User: The target is a type II toxin-antitoxin system VapC family toxin from Candidatus Woesearchaeota.

Target sequence: MRYFFDTYALVEIAEGSLSYEKYLESDAVTLKDNLAELYYFLLKKYDDKTADFFLDKFSKIAVELPITFIAKAMIFKHNHTKTRFSYIDCLGYIYSLENKRIFLTGDRAFEGMENVELVR

Starting nanobody, numbered sequentially: QVQLQESGGGLVQAGGSLRLSCAASGSVSPTDDMGWYRQAPGKQREFVAISNVSDPATAGSVKGRFTISRDNAKNTVYLQMNSLEPEDTAVYYCNVWLVIDQYWGQGTQVTVSA

Predicted starting complex, target first:
Amino acid sequence: MRYFFDTYALVEIAEGSLSYEKYLESDAVTLKDNLAELYYFLLKKYDDKTADFFLDKFSKIAVELPITFIAKAMIFKHNHTKTRFSYIDCLGYIYSLENKRIFLTGDRAFEGMENVELVR
Amino acid sequence: QVQLQESGGGLVQAGGSLRLSCAASGSVSPTDDMGWYRQAPGKQREFVAISNVSDPATAGSVKGRFTISRDNAKNTVYLQMNSLEPEDTAVYYCNVWLVIDQYWGQGTQVTVSA
């Protein structure tokens, strides 16, 4: 299975979540934007050395967001204002759809949406 | 593939010390990062410490009390746990990172009595 790891998934994996163990050997990617969110979460909860370690590990699966996906993601965000998805949520979700990757998240805002695997 | 064997767990009084060991075998390199996580009863597993050759990281909740170290010749990582508190009671798991893939040991129980 081919996945996109959103920030929720990255955090769970970094913290050793049992429910995310089966995804560790998958073909997975993430965006640099998600890594920025991960780093800030780890910096707040732990320290800069911990955040540096996980940034380095997940940088190995970071991909570039094609410019053409920005418009699609922002149109998606505009059409879903009531759910209040972040910019980064929309970028990752649209990247996942366009690249035929399953969007892996535990954020309930995505519950019932196409191409989402919700894992808490 | 990769096999991890933890040892050194047990029962200890508050304020005491334990040293955990985790030996790695199989397809593991001295440059692969190894770490410790723990799972307290009824809680999710949480990060404790990670070691590479030169720049270990330790979770803030145990910083100053726990020290991670590594013997690369033996592919073995250690967790020195000092000033143990009842809240440190958990199953302690060793892992190794192969890029983003992780392999886990079976865990060793640490119980800290008041």

Expert: All structures and binding outcomes here are computed predictions, not experimental measurements.

User: What does I50P do in the binder's CDR2?

Expert: The modelled interaction gets weaker. Binder Ile50 rests against target Phe53, whereas the proline mutant has no reliable pose. Proline may distort the backbone supporting this hydrophobic contact.

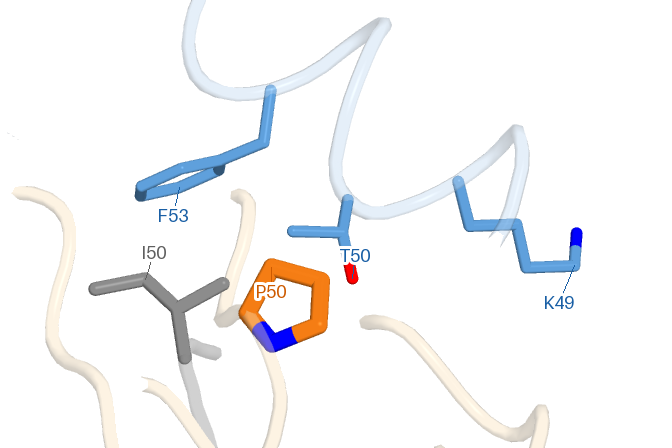
I50P near target Lys49, Thr50 and Phe53, with the old side chain gray, the new one orange and target residues blue. Each close-up shows one of several predicted models, with close polar atoms joined by dashes; a bond that most other predictions lack is treated as absent in the text.

User: What about W97D, in CDR3?

Expert: It is predicted to be strongly deleterious. Binder Trp97 lies against target Phe53, Phe54 and Lys57, and with aspartate the complex cannot be modelled confidently. A small, charged group is probably a poor substitute for a broad ring beside two phenylalanines.

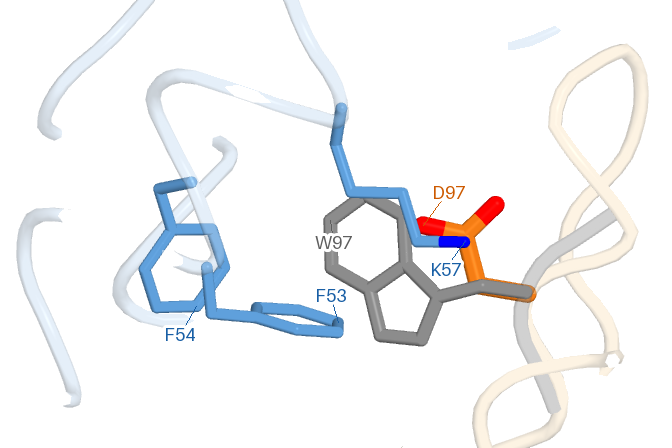
W97D laid onto the earlier design's pose, with target Phe53, Phe54 and Lys57.

User: How does I50D fare?

Expert: This mutant ranks far lower than the starting design. No dependable pose replaces the one in which binder Ile50 meets target Phe53. Burying a carboxylate against that ring would likely cost hydration with little in return.

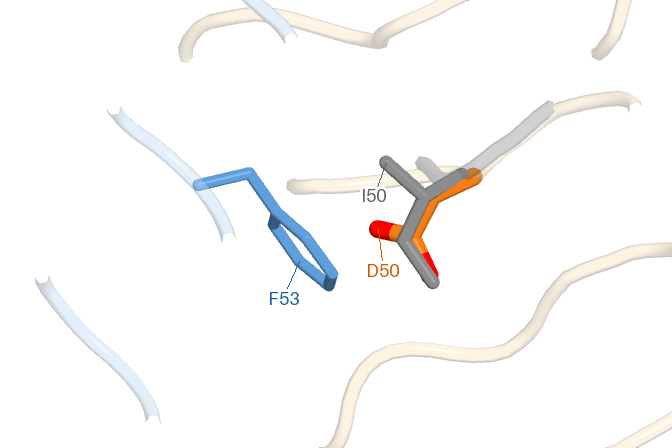
I50D beside target Phe53.

User: And I100Y, in CDR3?

Expert: The mutation is predicted to be deleterious. Binder Ile100 nestles against target Phe58 and Ile61, while the tyrosine mutant's placement is uncertain. The site may suit a compact aliphatic group better than a long ring with a polar tip.

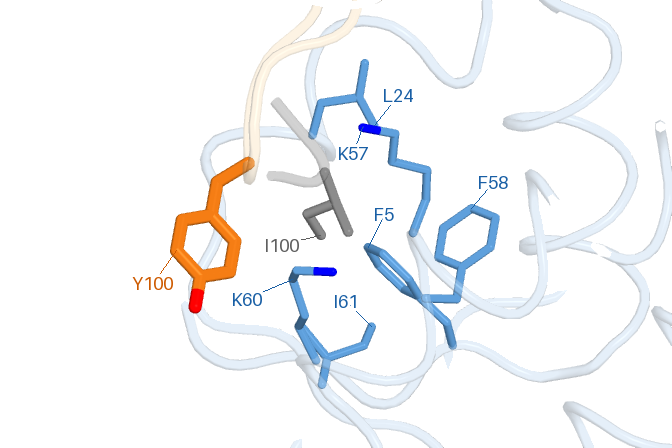
I100Y among target Phe5, Leu24, Phe58 and Ile61.

User: What happens with I50R?

Expert: The modelled interaction gets much weaker. Binder Ile50's contact with target Phe53 again gives way to an unreliable pose. Arginine can stack on aromatic rings, but this spot seems to tolerate neither charge. The starting design remains the current lead.

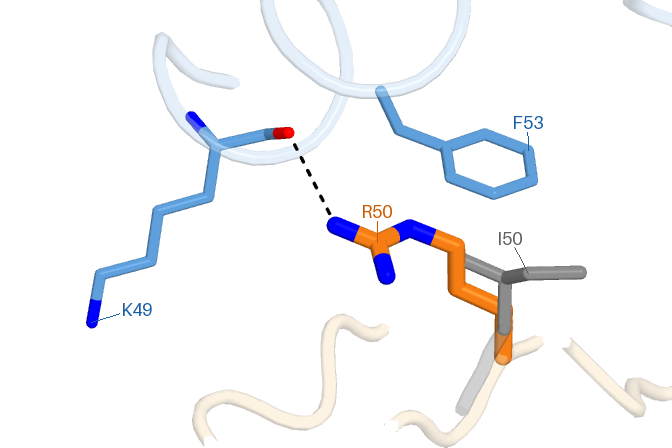
I50R near target Lys49 and Phe53.

User: How about D101W, in CDR3?

Expert: It is predicted to be neutral and is not kept. Binder Asp101 touches target Glu25, and tryptophan reaches both Glu25 and Leu24. Trading the acid for a large ring brings extra contact without evident benefit.

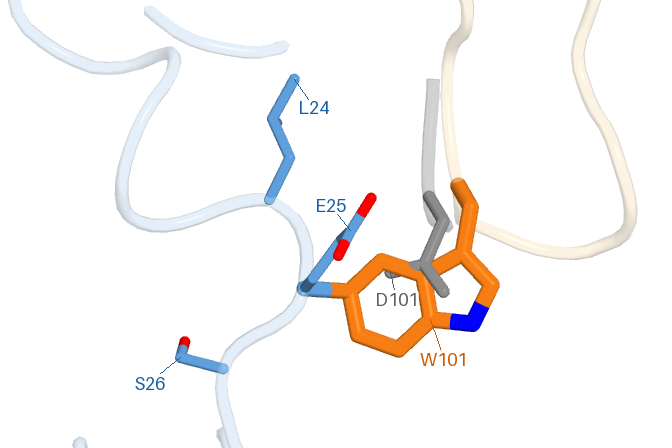
D101W with target Leu24, Glu25 and Ser26.

User: What does V99G do in the same loop?

Expert: The mutant ranks higher and becomes the current lead. Binder Val99 leans on target Lys60, whereas glycine only grazes Lys57. These contacts do not explain the gain, though glycine's flexibility may let CDR3 settle more comfortably.

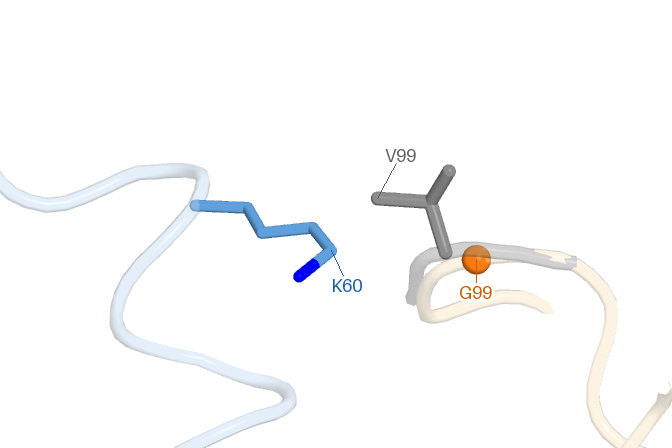
V99G near target Lys60.

User: What if D101V is added?

Expert: The modelled interaction gets much stronger, so the current lead now carries V99G and D101V. Binder Asp101 contacts target Leu24 and Glu25 and hydrogen-bonds to the Glu25 backbone, but it also brings two negative charges close together. Valine touches both residues without that repulsion.

The gain comes despite losses elsewhere. Binder Tyr103 loses its hydrogen bond to target Glu25. Binder Arg45 gives up its salt bridge to target Glu21 and its hydrogen bond to the Gly16 backbone, now simply resting against Gly16. Since tryptophan also removed the charge and was neutral, valine's compact shape probably matters too, although tryptophan was tried before Gly99 was present.

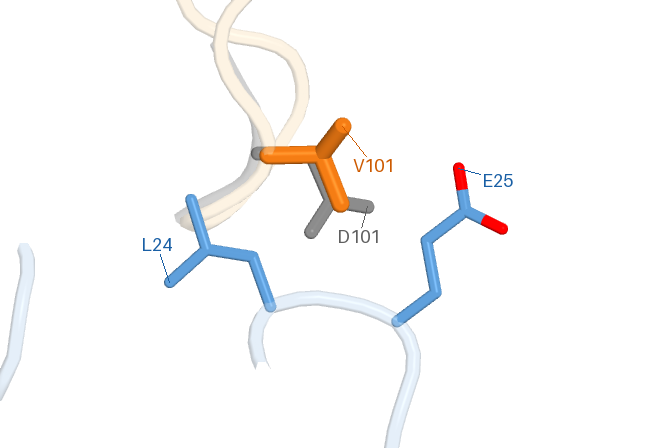
D101V with target Leu24 and Glu25.

User: And the neighboring Q102V?

Expert: It ranks lower than the current lead. Binder Gln102 hydrogen-bonds to the backbone of target Ile13, which valine's side chain cannot do, and valine sits against Leu24 instead. Binder Arg45 regains its bonds to target Gly16 and Glu21, but apparently this does not compensate.

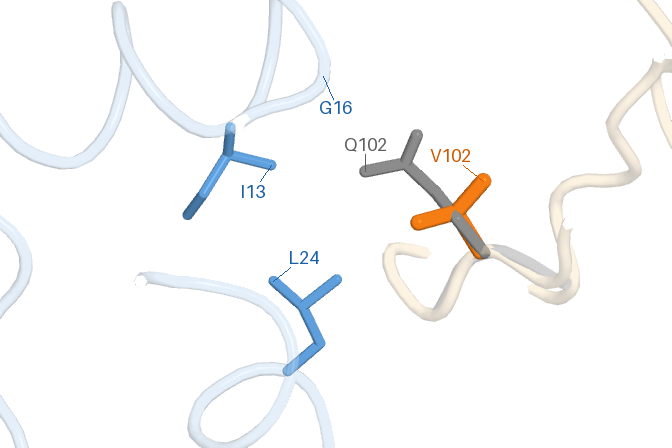
Q102V near target Ile13, Gly16 and Leu24.

User: How does I50T compare?

Expert: The modelled interaction is essentially unchanged, and binder Ile50 stays. Threonine preserves the contact with target Phe53. Like isoleucine, it is uncharged and branches close to the backbone, which may explain why it is tolerated where proline, aspartate and arginine are not.

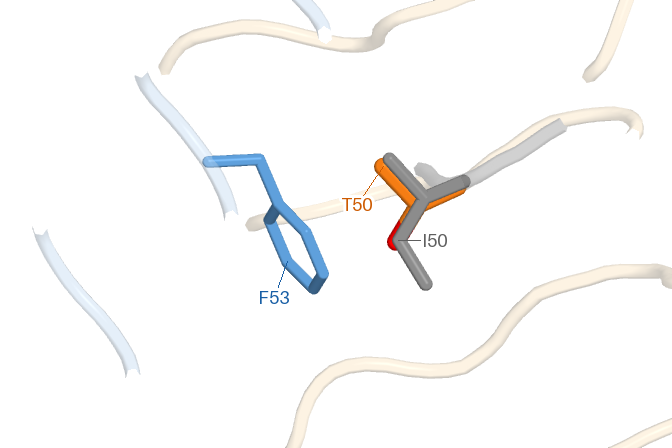
I50T beside target Phe53.

User: What about I100T?

Expert: This one is predicted to be strongly deleterious. In the current lead, binder Ile100 presses against target Phe58, whereas threonine only brushes Lys57 and Lys60. Binder Val101 also loses target Leu24, and binder Asp55 loses its salt bridge to target Lys49, although binder Arg45 recovers its polar bonds. Taken with the tyrosine mutant, this suggests the site needs both hydrophobicity and the appropriate size.

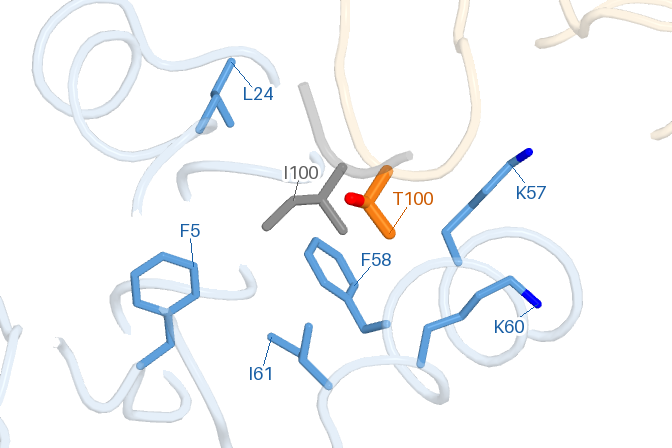
I100T among target Leu24, Lys57, Phe58 and Lys60.

User: What does A57D do in CDR2?

Expert: It ranks about level with the current lead and is set aside. Binder Ala57 touches target Lys49, but aspartate finds no lasting partner, even with that positive charge available. The salt bridge from binder Asp55 to Lys49 also disappears, suggesting that it contributes little.

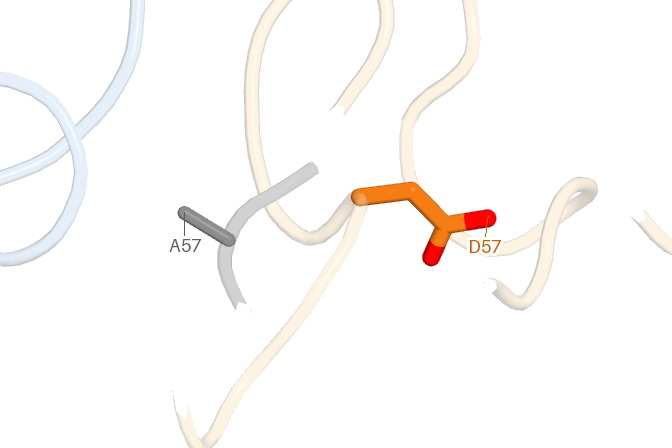
A57D with the old binder laid onto the new pose, and no target residue close enough to be drawn.

User: What does W97D do in the current lead?

Expert: The modelled interaction gets far weaker, as it did in the starting design. Binder Trp97 still spans target Phe53, Phe54 and Lys57, and aspartate again leaves no trustworthy pose. The improvements elsewhere in CDR3 do not seem to make this ring dispensable.

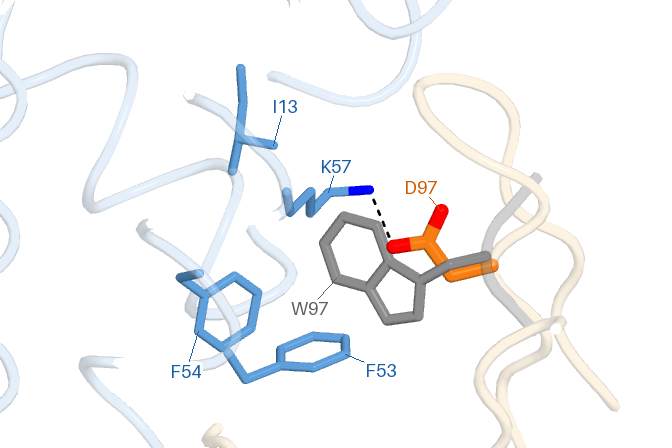
W97D near target Ile13, Phe53, Phe54 and Lys57.

User: And A57W?

Expert: The mutation is predicted to be neutral, so binder Ala57 stays. Alanine touches only target Lys49, while tryptophan also covers Thr50 and Phe53 and hydrogen-bonds to Thr50. Backbone hydrogen bonds also appear between binder Phe47 and target Tyr46, and between binder Gly60 and target Asp47. The contacts do not explain why so much extra interaction yields no gain.

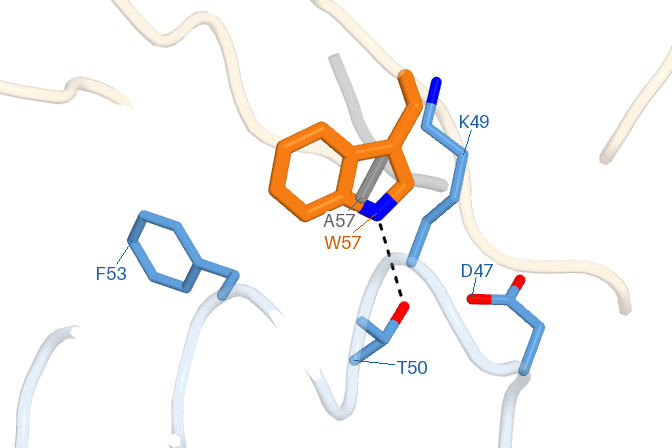
A57W with target Asp47, Lys49, Thr50 and Phe53.

User: How does A59N fare, further along CDR2?

Expert: The ranking hardly moves, and the current lead stands. Asparagine lies against target Tyr46 just as binder Ala59 does. There appears to be room for an amide, but it picks up no hydrogen bond to the target.

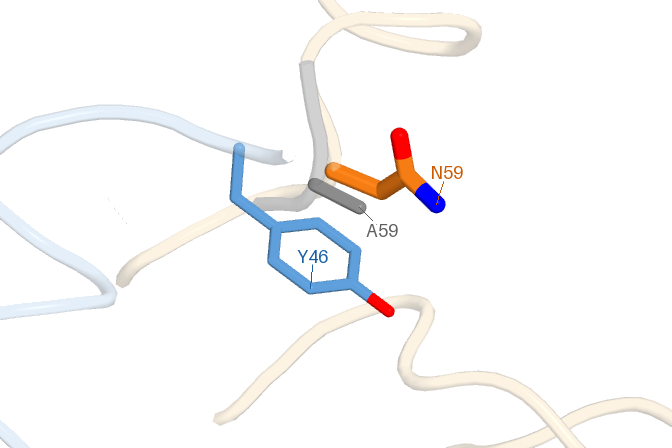
A59N beside target Tyr46.

User: What about P56S, also in CDR2?

Expert: It is predicted to be beneficial and joins V99G and D101V in the current lead. Binder Pro56 has only a glancing contact with target Lys49, and serine is similarly distant from Lys49 and Phe53. The larger change is in its neighbors: binder Asn52, Asp55 and Ala57 now gather against target Phe53, while binder Trp97 lets go of it. Removing proline's constraint plausibly allows CDR2 to close around that ring.

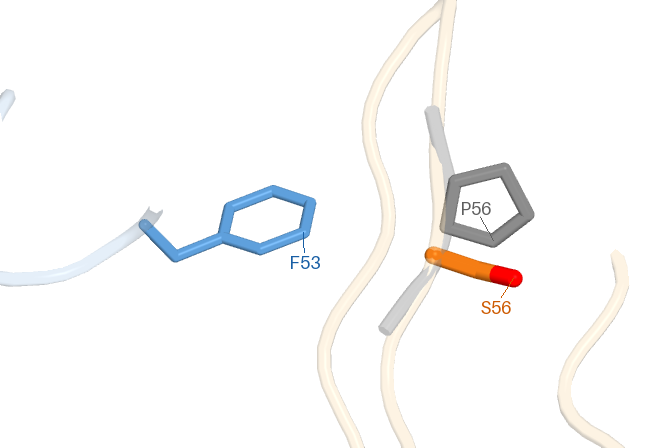
P56S near target Phe53.

User: What happens with S51N?

Expert: The mutant ranks about the same and is not carried forward. Binder Ser51 and its asparagine replacement both only skim target Phe53, so this side chain probably has little role at the interface.

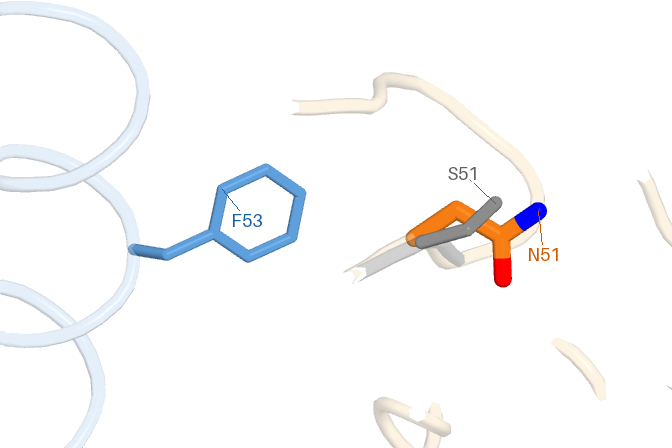
S51N near target Phe53.

User: And D55A?

Expert: It is predicted to be neutral, so binder Asp55 remains. Aspartate forms a salt bridge with target Lys49 and touches Phe53, while alanine keeps only the ring contact. As with A57D, the bridge seems expendable, perhaps because water competes for both charges.

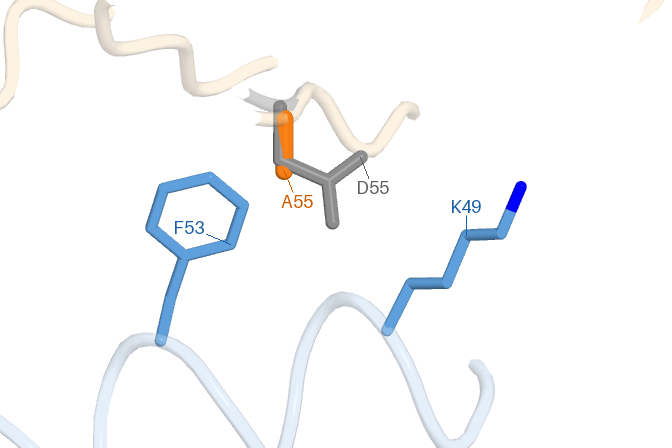
D55A with target Lys49 and Phe53.

User: Which design is best overall?

Expert: The nanobody carrying P56S, V99G and D101V ranks far higher than the start, and its interface is predicted with confidence.

Final sequence: QVQLQESGGGLVQAGGSLRLSCAASGSVSPTDDMGWYRQAPGKQREFVAISNVSDSATAGSVKGRFTISRDNAKNTVYLQMNSLEPEDTAVYYCNVWLGIVQYWGQGTQVTVSA

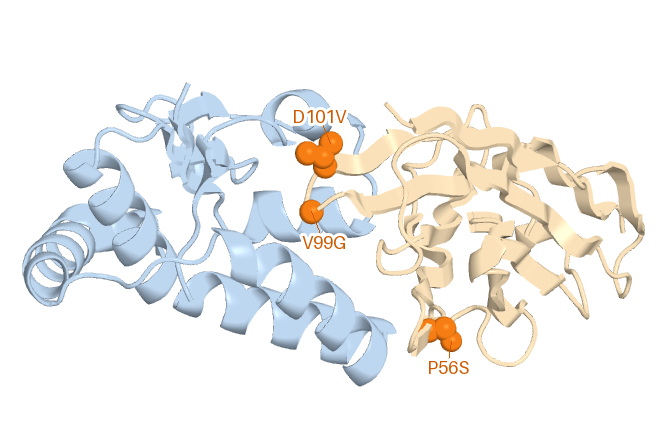
The whole final complex, with the target pale blue, the binder pale orange and side chains that differ from the start as orange spheres.

User: What does this target want from a binder?

Expert: The predictions favor well-fitted hydrophobic side chains against its helices. In the final model, binder Trp97 supplies a broad ring against target Ile13, Phe54 and Lys57, and binder Ile100 supplies an aliphatic group against target Leu24 and Phe58. Target Phe53 is best met by an uncharged, branched residue at binder position 50, either isoleucine or threonine. Beside target Leu24 and Glu25, compact valine is favored at binder position 101. Glutamine is preferred to valine at 102, though its hydrogen bond is not evident in the final model.

Loop freedom also seems useful, with serine at binder position 56 and glycine at 99. Binder Asp33, Tyr37, Arg45, Phe47, Lys63 and Trp104 make further contacts, but their importance is untested.

The predictions argue against charge or proline at binder position 50, aspartate at 97 or 101, and tyrosine or threonine at 100. The mutations tried at 51, 55, 57 and 59 make little difference, so extra contacts or a salt bridge there are no assurance of stronger predicted binding.